Reading an antibody interface with UPF0102 protein OI18_17955

The starting design is an antibody Fv modelled against UPF0102 protein OI18_17955 from Flavihumibacter. Its heavy chain sits mainly along a target helix, while its light chain reaches from that helix to a neighboring strand and the target's tail. All structures and binding effects here come from computation rather than experiment.

Target sequence: MSNHLSVGTGGEKIAADWLEAHGFVVMERNWRSGKREIDIIATKENRLHFIEVKTRRSTAFGMPEVQVDPAKLRSILIAAEAFLEQHPQWRRIQFDVVSIRLRGSDLSIDYFEDV

Starting design: VH: QVQLQQSGADLVRPGASVKLSCTASGFTFTEYGLHWVKQRPEQGLEWIGRIFLSSGTTKYAPKFQDKATLTADTSSNTAYLQLSSLTSEDTAVYYCGRSMIMDSWGQGTTLTVSS VL: DIVMTQSQKLMSTSVGDRVSITCKASQIVSNNVAWYQQKPGQSPKPLIYLASSRNTGVPDRFTGSGSGTDFTLTINNVQSDDLADYFCLQFRDQTLTFGAGTKLELK

Folding the sequences together gives this model.
């Protein structure tokens, strides 16, 4: 059975499952504020993590893509402020990337803090 | 495009109150926190507080807790900074800014408090 | 109460030089730091978010670096148009504090 499903449609669930396996509690997926979306909002060790999921098919040898487009990053920060207003108990926040690479059926997940 | 248009310069006497305005256009007003900042030539920038425009909730820097009142009128896309019991220390340029990252700034309002 | 300290109040440089402007937080702010440029008579202009991410339209000769408590804005190949005040900002606790600023002037 080949895994031919679109990488973008399944990537956020893969990232959420990985995060839960690594001690995170996932609070929200695809959380929206107006037209803006945050892929995953999770908590660990009394910190709130706003997480962008990057999924790609890669044959290149090299570093995982961790850069977020500046316009997307600004969008995430604006949406994060809206989330924090609704959840005032959270003080310590962090912006991270989960990078998922697919090469055929092989799956590689990398987590980058403080992007 | 995104604009924050502030009210014009004002000259007031000590002991009075003043209400400065910031009118937003080119974005959905209620999706953002609107922040206010004071600038004096030798003092740099001081954060006054923010109002989250969907809920009307406010947060103030401790220094401004008894000086400033933030309000908003969503029907006119206008936020207000009211300063009370004015003294010469309130002479400054006041900026409004969009979001906790101040990604858009108003042009500033010069307030002069003079006897 | 997080204090942002820019220890250099004034820096003199020449066109083509590399300049580093520093900002130190009184406590850990992770990468929750932004940088602004302000020219005389103008409102501040956003340069950098999250310590190192350039805002749209900012030339690539402006770079931000640092994490935790120590942050640096580096201007490579300084231009005469870079004469301005430069401020850091922290937004760690949904309260904002600014550095006092560093004025950059040309010799």
């Amino acid at each position: 059975m080949s895994n031919h499903l679109s990488v973008g449609t399944g990537g956020e669930k893969i990232a959420a499952d990985w995060l839960e396996a690594h001690g995170f509690v996932v609070m929200e997926r695809n959380w929206r504020s107006g037209k803006r979306e945050i892929d995953i909002i999770a908590t660990k060790e009394n910190r709130l993590h706003f997480i962008e999921v990057k999924t790609r098919r890669s044959t290149a040898f090299g570093m995982p893509e961790v850069q977020v487009d500046p316009a997307k990053l600004r969008s995430i920060l604006i949406a994060a402020e809206a989330f924090l207003e609704q959840h005032p108990q959270w003080r310590r926040i962090q912006f991270d990337v989960v990078s998922i690479r697919l090469r055929g059926s092989d799956l590689s997940i990398d987590y980058f803090e403080d992007v | 495009q995104v604009q924050l248009q502030q009210s014009g310069a004002d000259l007031v006497r000590p002991g009075a109150s003043v209400k400065l305005s910031c009118t937003a256009s080119g974005f959905t007003f209620t999706e953002y926190g609107l922040h206010w900042v004071k600038q004096r030539p030798e003092q740099g920038l001081e954060w006054i507080g923010r109002i989250f425009l969907s809920s009307g909730t406010t947060k103030y820097a401790p220094k401004f807790q008894d000086k400033a009142t933030l309000t908003a009128d969503t029907s006119s896309n206008t936020a207000y900074l009211q300063l009370s019991s004015l003294t010469s220390e309130d002479t400054a340029v006041y900026y409004c800014g969009r979001s906790m990252i101040m990604d858009s700034w108003g042009q500033g309002t010069t307030l002069t408090v003079s006897s | 109460d997080i204090v942002m300290t820019q220890s250099q109040k004034l820096m003199s440089t020449s066109v083509g030089d590399r300049v580093s402007i520093t900002c130190k937080a009184s406590q850990i702010v992770s990468n929750n730091v932004a940088w602004y440029q302000q020219k005389p008579g103008q409102s501040p202009k956003p340069l950098i978010y999250l310590a190192s991410s350039r805002n749209t339209g900012v030339p690539d000769r402006f770079t931000g670096s640092g994490s935790g408590t120590d942050f640096t804005l580096t201007i490579n190949n300084v231009q005469s148009d870079d004469l301005a005040d430069y401020f850091c900002l922290q937004f760690r606790d949904q309260t904002l504090t600014f550095g006092a600023g560093t004025k950059l002037e040309l010799k």

Binder residues carry H: or L: for the heavy or light chain, and target residues have no prefix. Numbering is sequential along each chain. Each variant is built on the best design so far, called the parent.

What happens with L:F91->G, which removes a CDR-L3 ring resting against L77? The swap is computed to be unfavorable. Glycine makes no lasting target contact, and L:S30 loses its hydrogen bond to D114. The ring probably provides useful cover for the hydrophobic leucine.

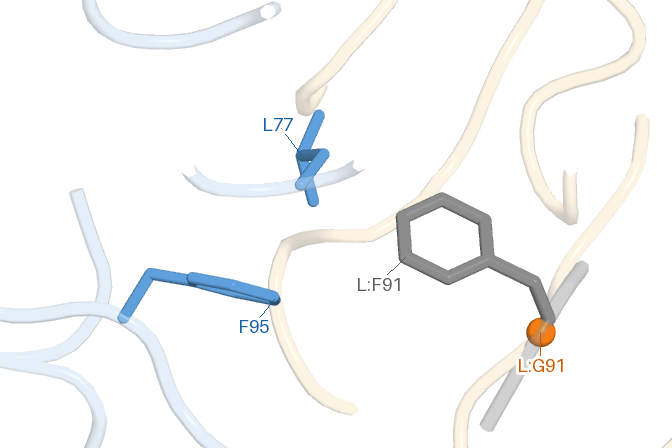
L:F91->G is shown near L77 and F95, with the old side chain gray, the new one orange and target residues blue. Each close-up shows one of several predicted models, with close polar atoms joined by dashes; the description keeps to bonds found in a majority of the models.

How does H:M100->I fare, given that this CDR-H3 methionine lies against E81 and I93 and bonds to E81 through its backbone? It comes out far ahead in the prediction and becomes the parent. Isoleucine keeps both E81 contacts but leaves I93, while L:R92 gains a backbone-to-backbone hydrogen bond with I93. The stiffer, branched side chain may help settle the surrounding loops.

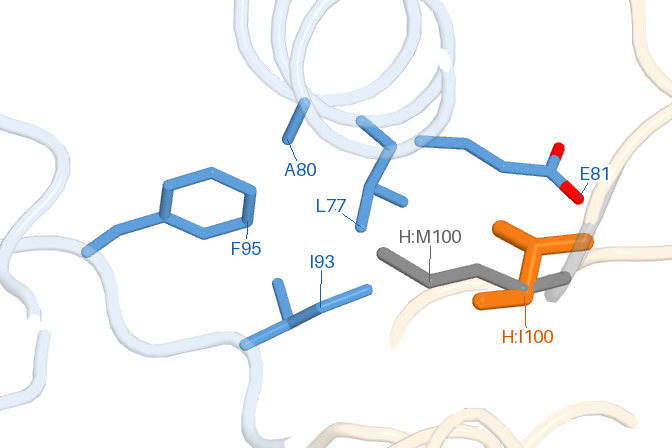
H:M100->I is shown with L77, A80, E81, I93 and F95.

What about H:F52->Y + H:I100->M, where the CDR-H2 phenylalanine covers E81, A82 and E85 and the isoleucine meets E81? This variant is far inferior by the score. Tyrosine loses the E81 contact, methionine reaches L77, and light-chain hydrogen bonds to I93 and R91 disappear. Undoing the previous swap plausibly explains much of the loss, though the two effects are not separated.

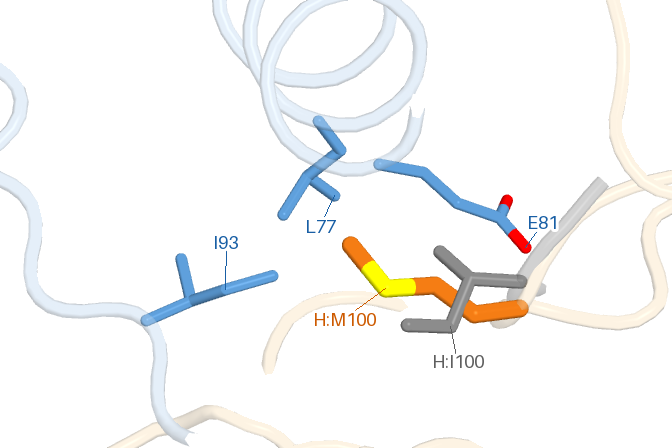
H:I100->M is shown with L77, E81 and I93.

What follows from H:F52->Y + H:I101->F, which changes the same ring and a CDR-H3 isoleucine touching R74 and L77? The pair is expected to reduce affinity. Both positions keep their partners, and the new phenylalanine adds I78. The contacts do not explain the decline.

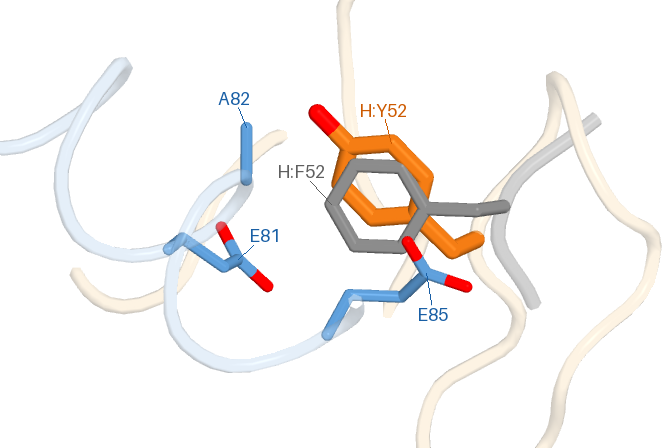
H:F52->Y is shown against E81, A82 and E85.

How does the target receive H:I100->F + L:T95->F, replacing the isoleucine at E81 and a CDR-L3 threonine hydrogen-bonded to R91? The variant comes out behind in the prediction. H:F100 adds packing with L77 and I93, but L:F95 only grazes R91, and the backbone pairing of L:R92 with I93 is lost. The missing hydrogen bonds may outweigh the extra packing.

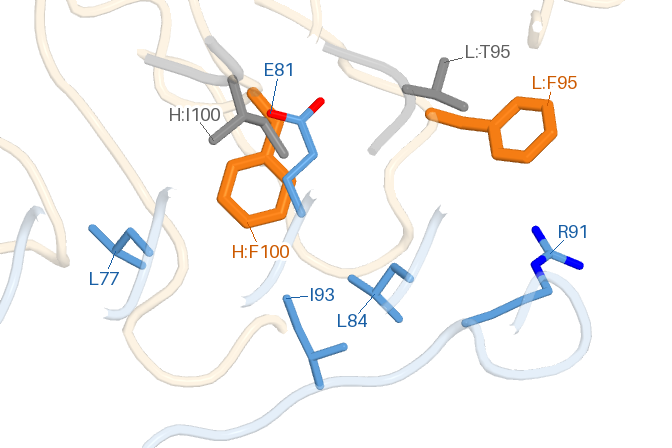
H:I100->F + L:T95->F is shown with L77, E81, L84, R91 and I93.

What is the effect of H:I100->L + H:I101->V, where the first isoleucine contacts E81 and the second R74 and L77? The pair is computed to be strongly unfavorable. Leucine preserves the E81 contacts, but valine leaves R74 and scarcely reaches L77. Shortening H:I101 probably loosens the fit against the helix, although leucine may share the blame.

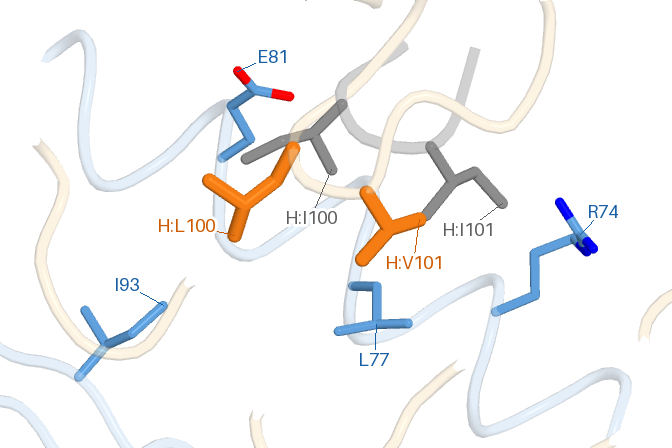
H:I100->L + H:I101->V is shown with R74, L77, E81 and I93.

What if the pair is H:I100->L + L:S30->H, changing that E81 contact along with a CDR-L1 serine hydrogen-bonded to D114? It is inferior by the score. Leucine again holds E81, while histidine lies against R47 and gives up D114. Either the lost bond or the altered branching in the heavy chain could be responsible.

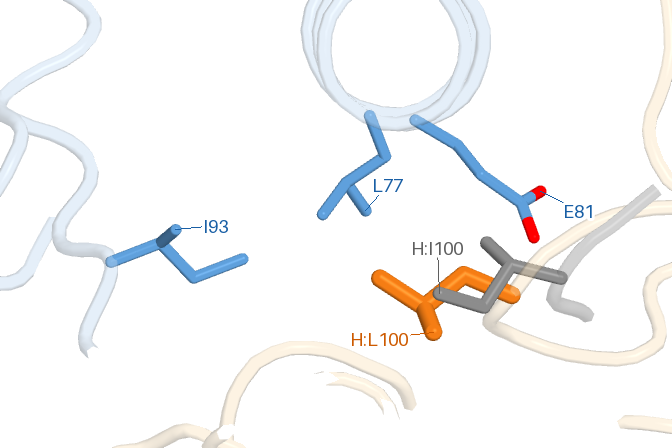
H:I100->L is shown with L77, E81 and I93.

Where does L:L50->D + L:F91->V lead, when the CDR-L2 leucine touches L73 and the phenylalanine L77? It is expected to reduce affinity. Aspartate stays against L73, while valine loses L77 and merely brushes I93. A charge beside a hydrophobic residue is probably costly, and the loss of the ring echoes the glycine variant.

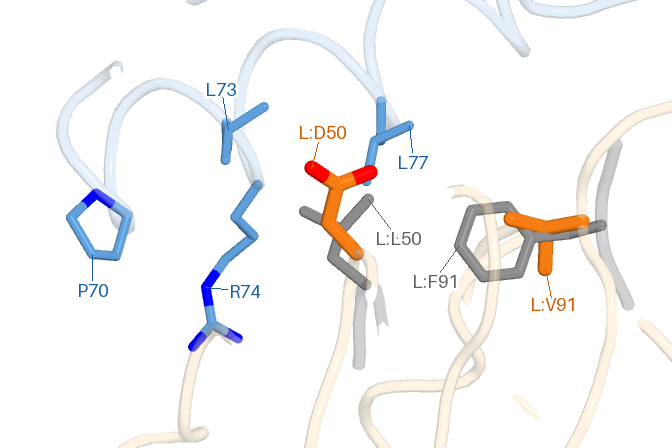
L:L50->D + L:F91->V is shown with P70, L73, R74 and L77.

What comes of L:N32->E + L:D93->W, replacing a CDR-L1 asparagine bonded to the I93 backbone and a CDR-L3 aspartate salt-bridged to R91? The variant is computed to be unfavorable. Tryptophan settles against R92 and I93, but both original polar links vanish and the glutamate sits near the negative D114. Repulsion and lost pairing likely cost more than the ring returns.

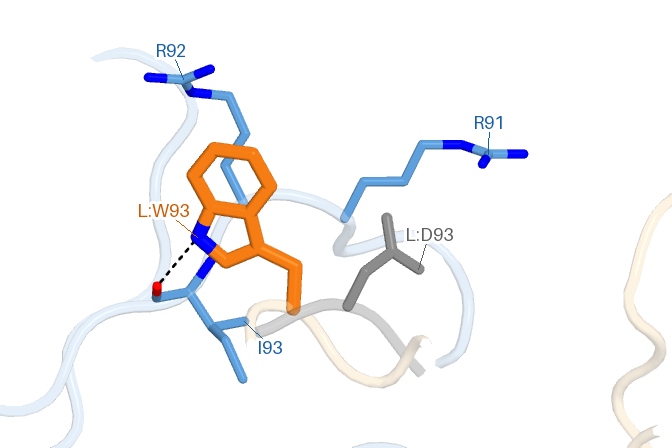
L:D93->W is shown with R91, R92 and I93.

How does H:I100->T + H:I101->V turn out, changing the isoleucine at E81 and its neighbor at R74 and L77? It comes out far behind in the prediction. Threonine trades packing against E81 for another hydrogen bond to it, while valine keeps L77 but loses R74. Both variants containing H:V101 fall steeply and also lose the packing of H:D103 against R74. This suggests that the loop needs its hydrophobic bulk, though valine is not tested alone.

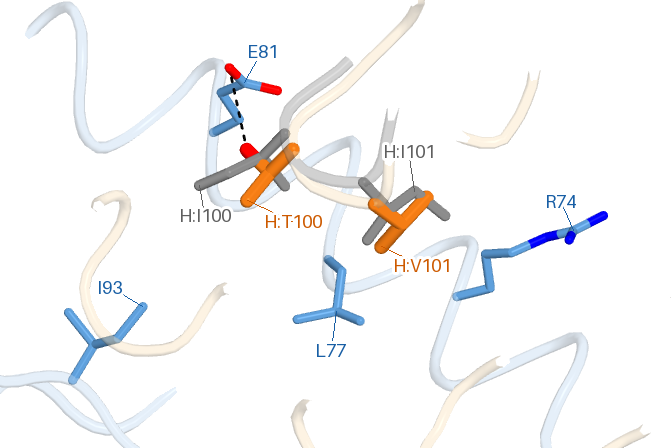
H:I100->T + H:I101->V is shown with R74, L77, E81 and I93.

What does H:I100->M + L:R92->F do? The isoleucine contacts E81, while the CDR-L3 arginine bonds to the I93 backbone, forms a salt bridge with D114 and lies near the target's own positive R92. The pair is expected to enhance affinity and becomes the parent. Methionine touches L77, E81 and I93. Phenylalanine keeps the backbone pairing with I93 and rests against R47, R92 and I93. Because methionine restores the starting heavy chain, the gain over the start belongs to L:R92->F. A neutral ring probably suits this patch because it can lie against arginines without repelling them, which appears to be worth giving up the salt bridge.

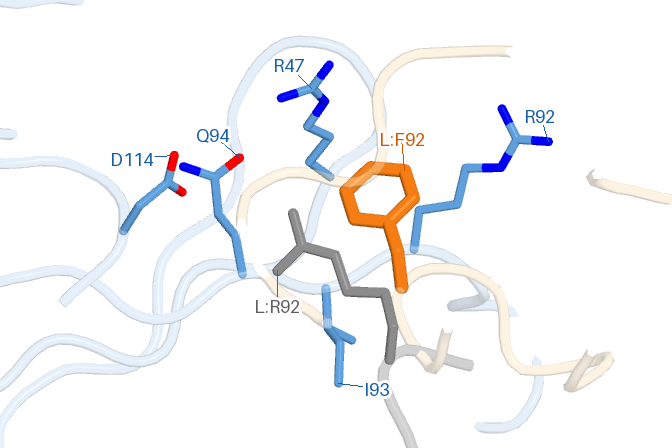
L:R92->F is shown with R47, R92, I93, Q94 and D114.

How does this parent respond to H:F52->Y + H:S99->A, altering the ring over E81, A82 and E85 and a CDR-H3 serine that grazes E81? The variant comes out about level in the prediction, so the parent stays. Tyrosine keeps all three partners, and alanine only brushes I78 and E81. Adding one hydroxyl and removing another seems to disturb little here.

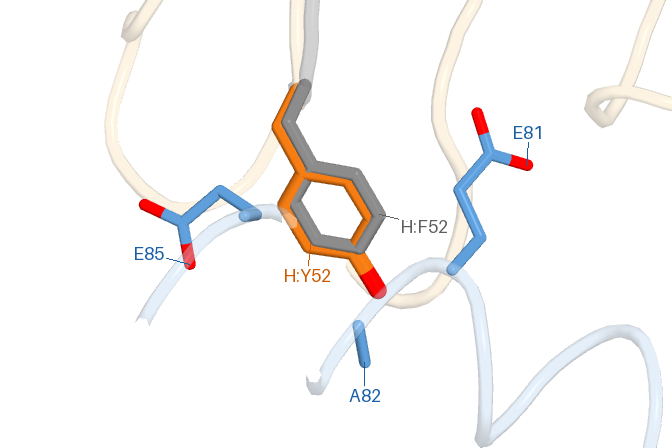
H:F52->Y is shown with E81, A82 and E85.

What results from H:G33->S + L:N32->L, where the CDR-H1 glycine scarcely meets E81 and the asparagine bonds to the I93 backbone while lying against F95? The pair is computed to be strongly unfavorable. Serine gains a hydrogen bond to E81. Leucine rests against I93 and F95, but its side chain cannot make the asparagine's bond, and both L:L50 against F95 and L:F92 against I93 lose their packing. Both replacements of L:N32 accompany a decline, suggesting that its amide matters, though a side chain in place of glycine could also strain the heavy-chain loop.

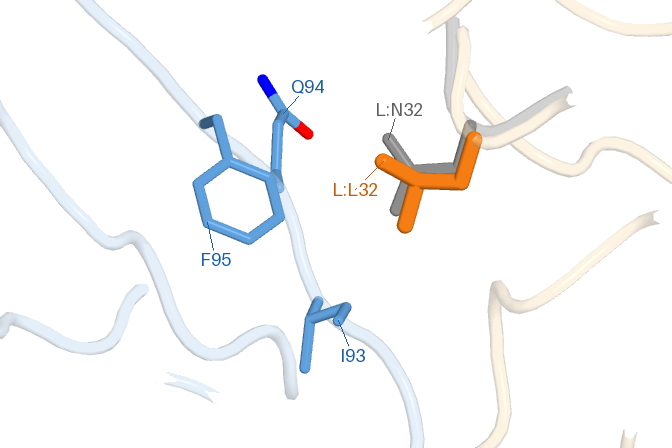
L:N32->L is shown with I93, Q94 and F95.

What does H:S99->A do on its own, at the serine that lightly touches E81? It is roughly equal by the score and is not carried forward. Alanine makes the same faint contact, so the hydroxyl appears dispensable. Together with the earlier pair, this suggests that H:F52->Y is also close to neutral in this parent.

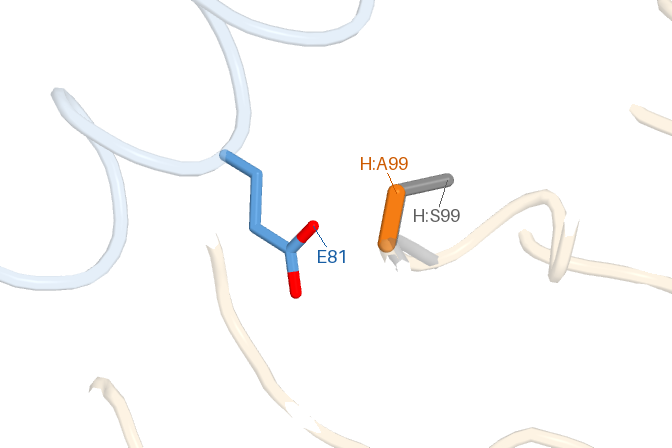
H:S99->A is shown beside E81.

What about L:F92->W, enlarging the ring that lies against R47, R92 and I93? The swap is expected to reduce affinity. Tryptophan keeps those contacts and the backbone pairing, and adds a hydrogen bond to the I93 backbone, but neighboring L:D93 loses its salt bridge with R92. The larger ring may push that charged pair apart.

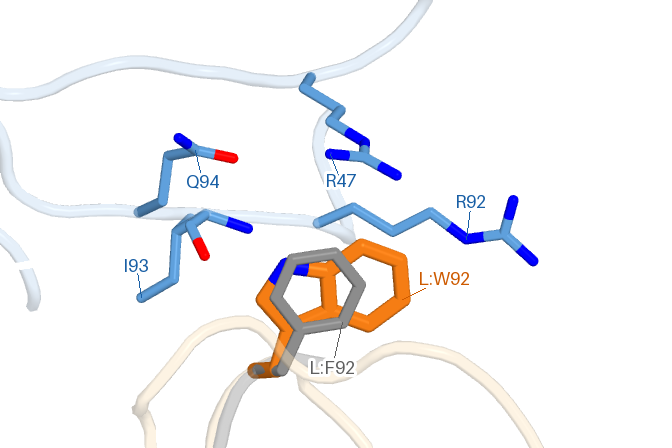
L:F92->W is shown with R47, R92, I93 and Q94.

How does H:Y32->H + L:F92->L fare, changing a CDR-H1 tyrosine that bonds to R36 and touches I78, along with the ring at R47, R92 and I93? It is inferior by the score. Histidine keeps I78 but loses R36, while leucine only skims R91, R92 and I93 and no longer pairs with the I93 backbone. The salt bridge from H:D103 to R74 also disappears. Either smaller side chain may fall short of its partners.

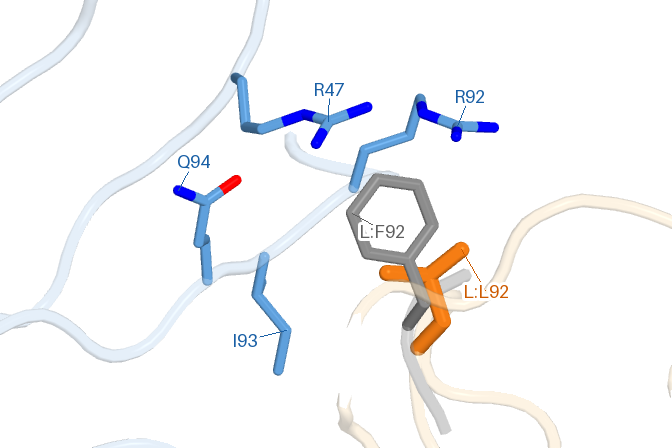
L:F92->L is shown with R47, R92, I93 and Q94.

The best design overall is the one produced by H:I100->M + L:R92->F. It differs from the start only by L:R92->F, comes out far ahead of it in the prediction, and has a confidently modelled interface.

Final design: VH: QVQLQQSGADLVRPGASVKLSCTASGFTFTEYGLHWVKQRPEQGLEWIGRIFLSSGTTKYAPKFQDKATLTADTSSNTAYLQLSSLTSEDTAVYYCGRSMIMDSWGQGTTLTVSS VL: DIVMTQSQKLMSTSVGDRVSITCKASQIVSNNVAWYQQKPGQSPKPLIYLASSRNTGVPDRFTGSGSGTDFTLTINNVQSDDLADYFCLQFFDQTLTFGAGTKLELK

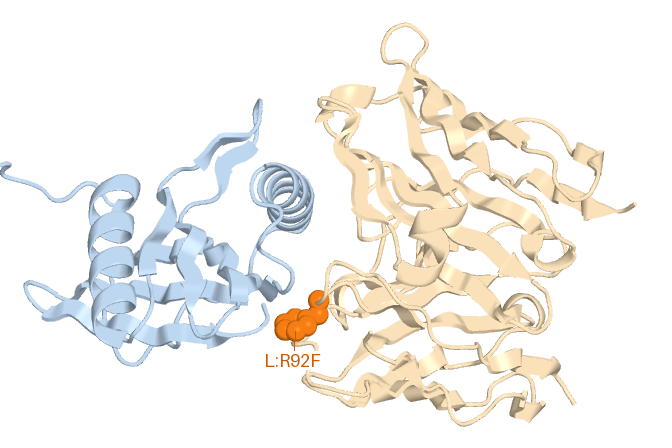
The whole final complex is shown with the target pale blue, the binder pale orange and the changed side chain, L:F92, as orange spheres.

What, then, does this target want from a binder? At the positive patch around R47, R91 and R92, the predictions favor phenylalanine at L:92 over arginine or the larger tryptophan, with its backbone paired to I93. They also favor keeping the polar partners around it: L:D93 for the arginines, L:T95 for R91, L:N32 for the I93 backbone and L:S30 for D114. The evidence for those four comes from paired swaps and is less certain.

Along the helix, the predictions favor hydrophobic cover for L73 and L77 from L:L50, L:F91 and H:I101, and an aromatic ring at H:52. At H:100, isoleucine is far ahead of methionine with the starting light chain, but it is untested alongside L:F92. Polar contacts frame this surface, with H:E31 and H:Y32 at R36, H:D103 at R74, H:H35 at E81, and H:S55 and H:T57 at E85. The predictions argue against shrinking the side chains over L77, placing a charge beside L73 or near a like charge, and trading an established hydrogen bond merely for more bulk.